Side-chain changes in a minibinder designed against a DUF3768 protein

The target is a DUF3768 domain-containing protein from Aureimonas.

Target sequence: MAETMIALIDHMRTTRAATGLSPSAALNLAFRRTLAGGQVMVSSGVADLPPRDRLAVLDAVRAFDAFHAGADPYGPQDFGAVEHDGVRYFWKIEAYDRSYALPSPDPANPAMTARVLMIMRDDEY

Starting minibinder sequence: ERVIVIRDGNKFYVIDEDDDRPLDVKLIRRDGRIYIHYYDPETGEYDLVAIYDEEKGRLFVLFLDI

The predicted pose of the binder on its target:
């Protein structure tokens, strides 16, 4: 637990220095790319896919690249779209307090934050 | 441990998939959403397992294949 949080804090500092992202955006980017540091949740449009397709959608989300997608590569890194097999999916990261009762009081601080990556078909948005 | 989330209208059930036992559920309602937690006896804590968006009628569940 503590080692994982220390590693996330060190990654946040390194990413900010290299990318110009805010600390919260850097944590969103790291979470999406590694799937570590938060919970991944899916709607029925993804959950009901065959296992190979579910993993392919998740891999597409991990591989999302704001530069090539025409998104803002220096923005909050908390929303995007990917395609798999002709179907478009949205992904979204939300940052909560540790009990999921409120928005995070400091999304730049992983000790105070619970992140959820939500993936859904575009018609489930 | 794997669990199954079942919605019946405004009620939510969380079932231990290994022995089909219902687990204790805690709901937190905020801003048109319901956050579904279950009591994990191995950790002694309530863990988030699903989010239900009441406005859109959409359930999000843990993706356990990662």

All structures and outcomes described here are computational predictions, and no binding has been measured.

The first variant, with lysine in place of binder Arg33 and valine in place of Leu48, ranks lower than the starting design. Arg33 forms a salt bridge with target Glu94 and a hydrogen bond to Tyr96, whereas the shorter lysine holds no steady contact. Valine still packs against target Met41 and Tyr100, making position 33 the likelier cause. The starting design remains the current lead.

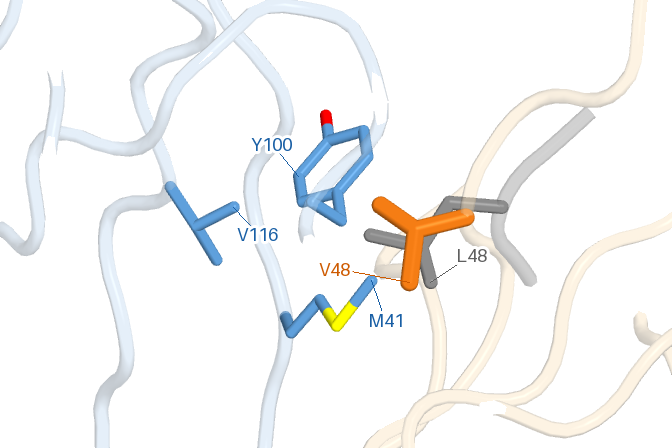
Valine in place of Leu48 beside target Met41, Tyr100 and Val116, with the old side chain gray, the new one orange and target residues blue. In every panel, a dashed line is a polar contact in that particular model; some don't hold up in repeat predictions, and the text doesn't count them.

Methionine in place of binder Ile51, together with isoleucine in place of Phe60, is expected to give a weaker binder. In the current lead, Ile51 rests on target Met41, and Phe60 lies against Val42, Ser43, Met118 and Met120. The variant cannot be placed reliably on the target, so its contacts are unknown. Losing a broad ring from this largely nonpolar patch is a plausible cause.

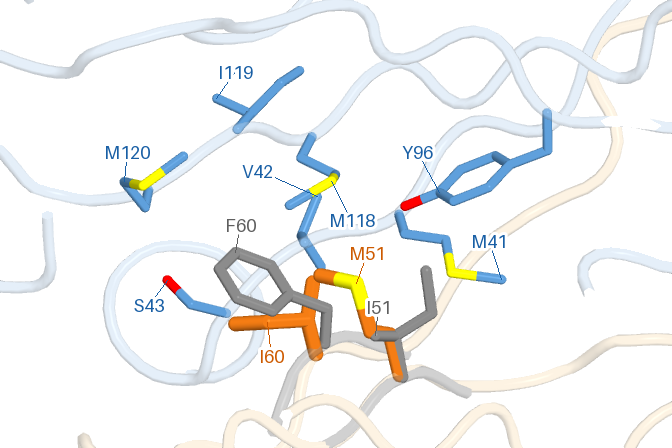
Isoleucine in place of Phe60 and methionine in place of Ile51, overlaid on the earlier pose near target Met41, Val42, Met118 and Met120.

With phenylalanine in place of binder Val61 and valine in place of Ile66, the design ranks lower. Position 61 keeps its backbone hydrogen bond to target Val42, and the ring adds packing on Ser44. The shortened terminal residue, however, retains target Leu35 but loses Val40 and Leu58, which may outweigh that gain.

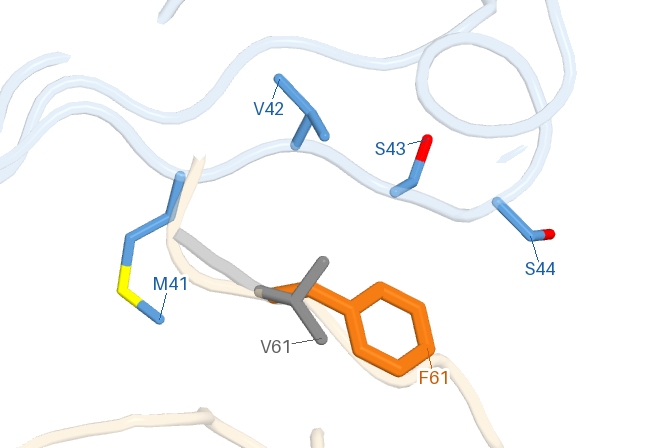
Phenylalanine in place of Val61, with target Met41, Val42, Ser43 and Ser44.

A variant carrying leucine in place of binder Ile28 and asparagine in place of Tyr35 also ranks lower. Leucine packs on target Ala101 as isoleucine does. Asparagine trades the tyrosine's packing and hydrogen bond with target Tyr96 for a hydrogen bond to the Tyr100 backbone, while binder Arg30 loses its bond to the target Ala101 backbone. Neither change can be singled out.

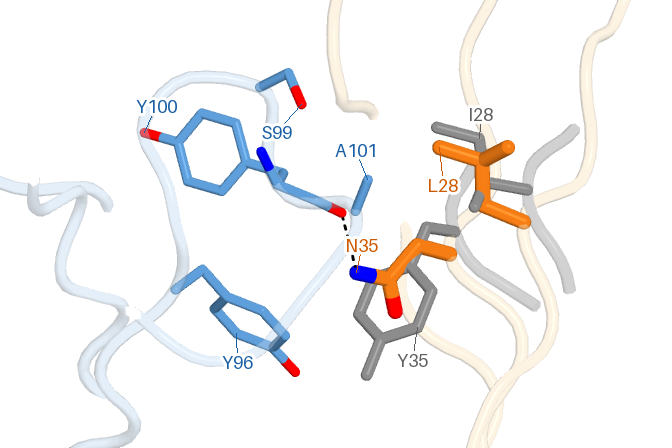
Leucine in place of Ile28 and asparagine in place of Tyr35, near target Tyr96, Ser99, Tyr100 and Ala101.

Isoleucine in place of binder Leu48 and glutamine in place of Leu59 leave the ranking about the same, and are not kept. Isoleucine preserves the nonpolar packing on target Met41 and Tyr100. Either residue at position 59 only grazes target Val42, Ser43 and Ser44, which may explain why a polar side chain is tolerated.

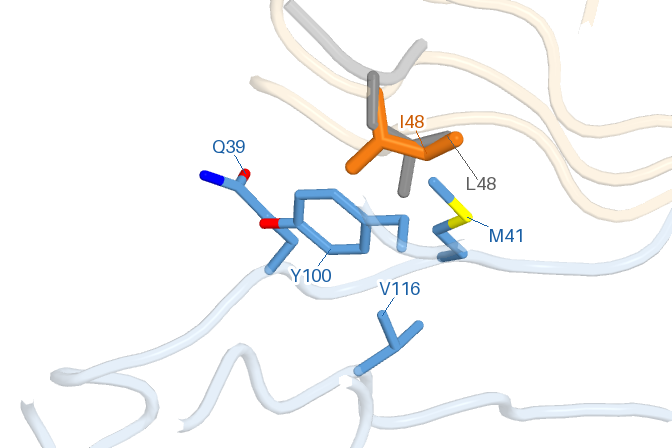
Isoleucine in place of Leu48, with target Gln39, Met41, Tyr100 and Val116.

Phenylalanine in place of binder His37, with glutamate in place of Asp65, likewise ranks about level, and the current lead stands. One ring substitutes for another against target Tyr100. Glutamate gives up the aspartate's salt bridge with target Arg54 and merely brushes Leu55, suggesting that this ion pair is dispensable.

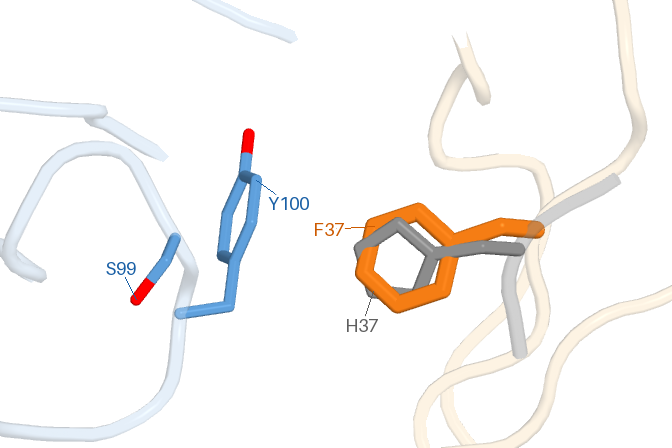
Phenylalanine in place of His37, beside target Ser99 and Tyr100.

Leucine in place of binder Lys56 makes little difference to the ranking and is not adopted here. Both side chains pack on target Tyr125, so this loop position appears to need hydrocarbon surface more than charge.

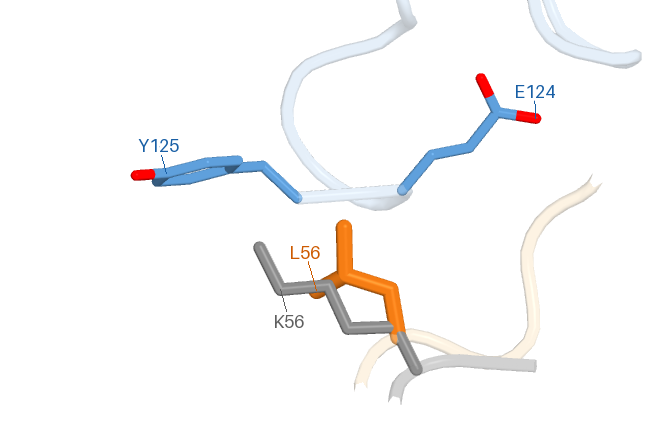
Leucine in place of Lys56, beside target Glu124 and Tyr125.

With arginine in place of binder Leu62, the design is expected to be a stronger binder and becomes the current lead. Leucine packs on target Gln39 and Met41, arginine on Met41 alone. No new salt bridge appears and some packing is lost elsewhere, so the contacts do not explain the gain.

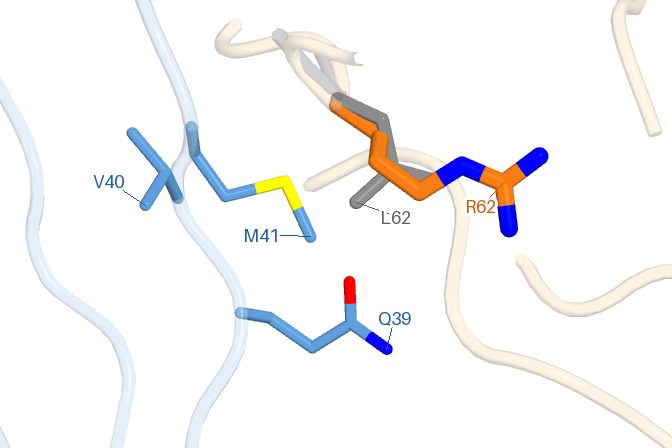
Arginine in place of Leu62, with target Gln39, Val40 and Met41.

Tyrosine in place of binder Phe60, combined with threonine in place of Ile66, ranks far lower. Tyrosine packs on the same target residues as phenylalanine, but brings a hydroxyl that may be costly to bury near Met118 and Met120. The small, polar threonine loses hold of target Leu35 and Val40. Binder Arg2 also comes close to target Arg54, a potentially repulsive pairing. Any of these could contribute.

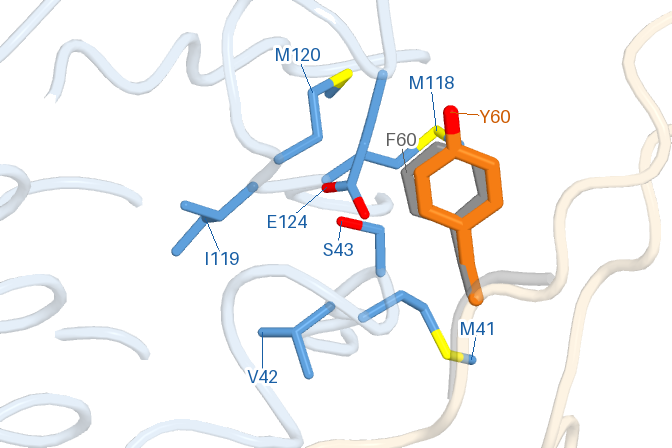
Tyrosine in place of Phe60, among target Met41, Val42, Ser43, Met118 and Met120.

A variant with tryptophan in place of both binder Arg30 and Phe63 ranks higher and takes over as the current lead. Trp30 keeps the hydrogen bond to the target Ala101 backbone and extends packing from Leu102 to Tyr96, Ala101 and Pro103. Trp63 retains the backbone bond to target Val40 and the packing on Val40, Val42, Arg54, Leu55 and Leu58. Larger rings plausibly cover these surfaces better, although the benefit cannot be divided between them.

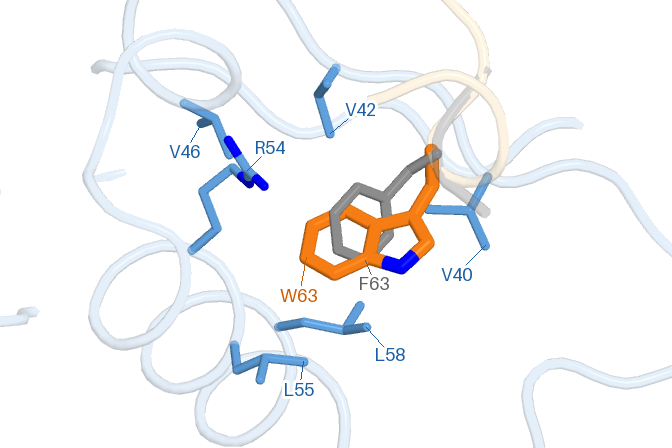
Tryptophan in place of Phe63, among target Val40, Val42, Arg54, Leu55 and Leu58.

Leucine in place of binder Arg33 is expected to make a weaker binder. The salt bridge to target Glu94 and hydrogen bond to Tyr96 disappear, and leucine finds no lasting contact. This single change, together with the lysine variant, suggests that the site needs arginine's reach and hydrogen-bonding group as well as its charge.

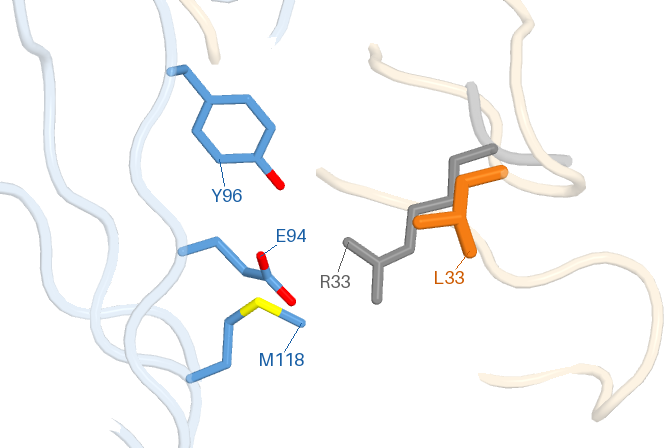
Leucine in place of Arg33, with target Glu94, Tyr96 and Met118.

The ranking falls far lower with threonine in place of binder Ile28 and serine in place of Val61. Threonine leaves target Ala101 and only skims Tyr100. Serine keeps the backbone bond to target Val42, but binder Ile66 loses its packing on target Ala47. Both changes put polar groups at nonpolar strand positions, and serine favors strands less than valine, so the binder's own sheet may also suffer.

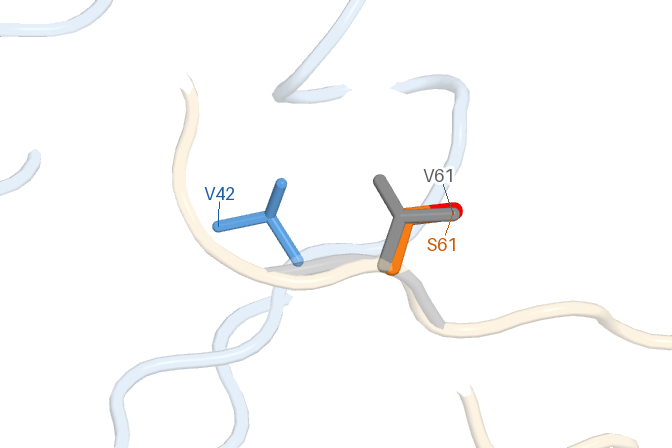
Serine in place of Val61, beside target Val42.

Alanine in place of binder Arg33, with leucine in place of Ile66, ranks lower. Leucine preserves the packing that Ile66 now makes on target Ala47 and Arg54. Alanine cannot reach target Glu94 or Tyr96, and binder Trp30 loses its hold on target Ala101. Removing the arginine is the more probable cause.

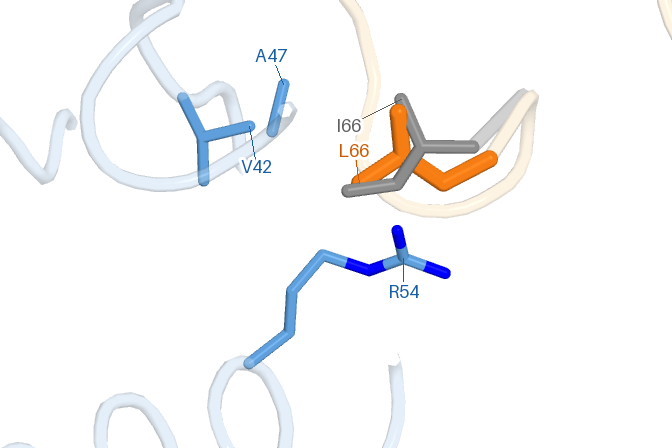
Leucine in place of Ile66, with target Val42, Ala47 and Arg54.

A weaker binder is also expected from threonine in place of binder Arg33 and phenylalanine in place of His37. Phenylalanine again packs on target Tyr100, while threonine replaces neither of the arginine's interactions. Since this phenylalanine was tolerated earlier, the loss probably lies at position 33.

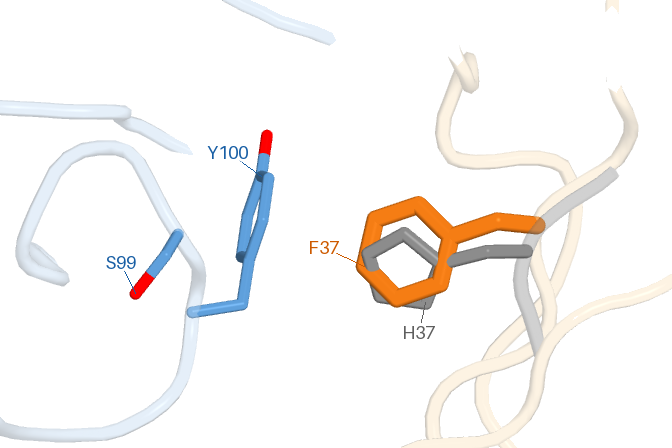
Phenylalanine in place of His37, next to target Ser99 and Tyr100.

With glutamate in place of binder Ala50, the design ranks far lower. Both residues make only glancing contact with target Met41, so direct contacts offer no explanation. A larger, charged side chain may be hard to accommodate in this strand, between Leu48 and Ile51, which both pack on that methionine.

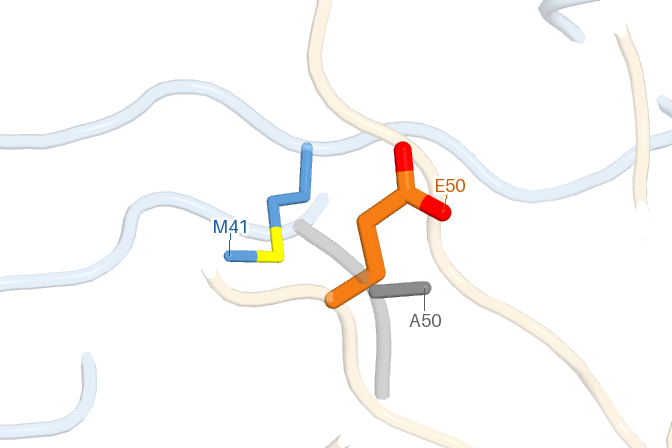
Glutamate in place of Ala50, near target Met41.

Valine in place of binder Tyr35, together with leucine in place of Lys56, ranks higher, and both changes enter the current lead. Leucine again packs on target Tyr125. Valine gives up the tyrosine's packing and hydrogen bond with target Tyr96, but binder Ile51 now reaches that residue, and binder His37 gains packing on target Ala101 and a hydrogen bond to the Tyr100 backbone. The smaller residue may let its neighbors settle closer. Asparagine also brought Ile51 to Tyr96 without a better outcome, so size alone seems insufficient; valine's nonpolar, strand-favoring character may matter.

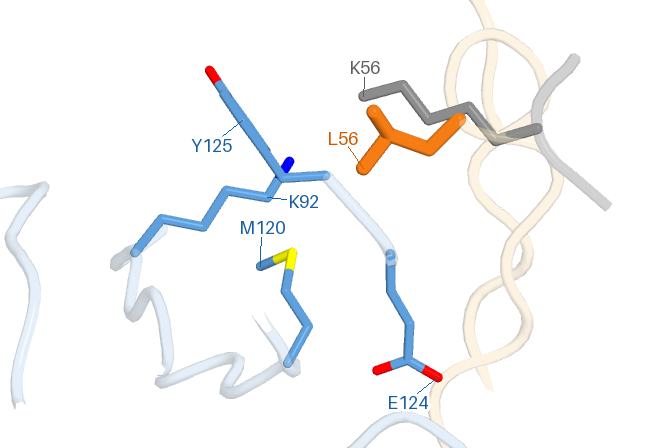
Leucine in place of Lys56, with target Lys92, Met120, Glu124 and Tyr125.

Arginine in place of binder His37 and isoleucine in place of Leu59 give a design that ranks lower. Position 59 remains peripheral. Arginine bonds to the target Ser99 backbone and packs on Tyr100, replacing histidine's bond to Tyr100 and packing on Ala101, while binder Ile51 loses target Met41. A compact ring may fit this target loop better than a long, flexible side chain.

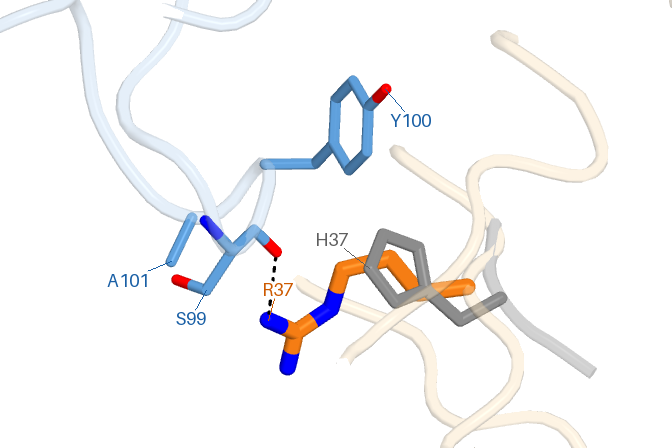
Arginine in place of His37, with target Ser99, Tyr100 and Ala101.

The best design overall carries Trp30, Val35, Leu56, Arg62 and Trp63. It has a confidently predicted interface and is expected to be a much stronger binder than the starting design.

Final sequence: ERVIVIRDGNKFYVIDEDDDRPLDVKLIRWDGRIVIHYYDPETGEYDLVAIYDEELGRLFVRWLDI

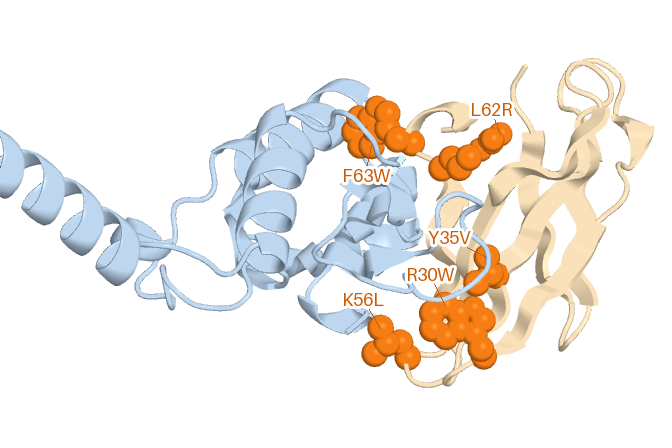
The final complex, with the target pale blue, the binder pale orange and side chains that differ from the start as orange spheres.

The predictions favor a binder that pairs its backbone with target Val40 and Val42 through positions 63 and 61, surrounded by nonpolar packing. On the binder, this means phenylalanine at 60 against target Met118 and Met120, aliphatic residues at 48 and 51 over target Met41, tryptophan at 63 against target Arg54, Leu55 and Leu58, and a sizable aliphatic residue at 66. Along the target stretch from Tyr96 to Pro103, they favor binder tryptophan at 30, valine at 35 and a ring at 37. The best-supported polar requirement is binder Arg33 opposite target Glu94. The final model also pairs binder Asp53 with target Lys92 and binder Arg58 with the target Glu124 backbone, though neither position was varied. Arginine is preferred at binder position 62 for unclear reasons, while 56, 59 and 65 appear permissive.

The clearest changes to avoid are replacing binder Arg33 and placing glutamate at 50. On the less certain evidence of paired changes, the predictions also disfavor small polar residues at binder positions 28, 35, 61 and 66, arginine at 37, and isoleucine or tyrosine at 60.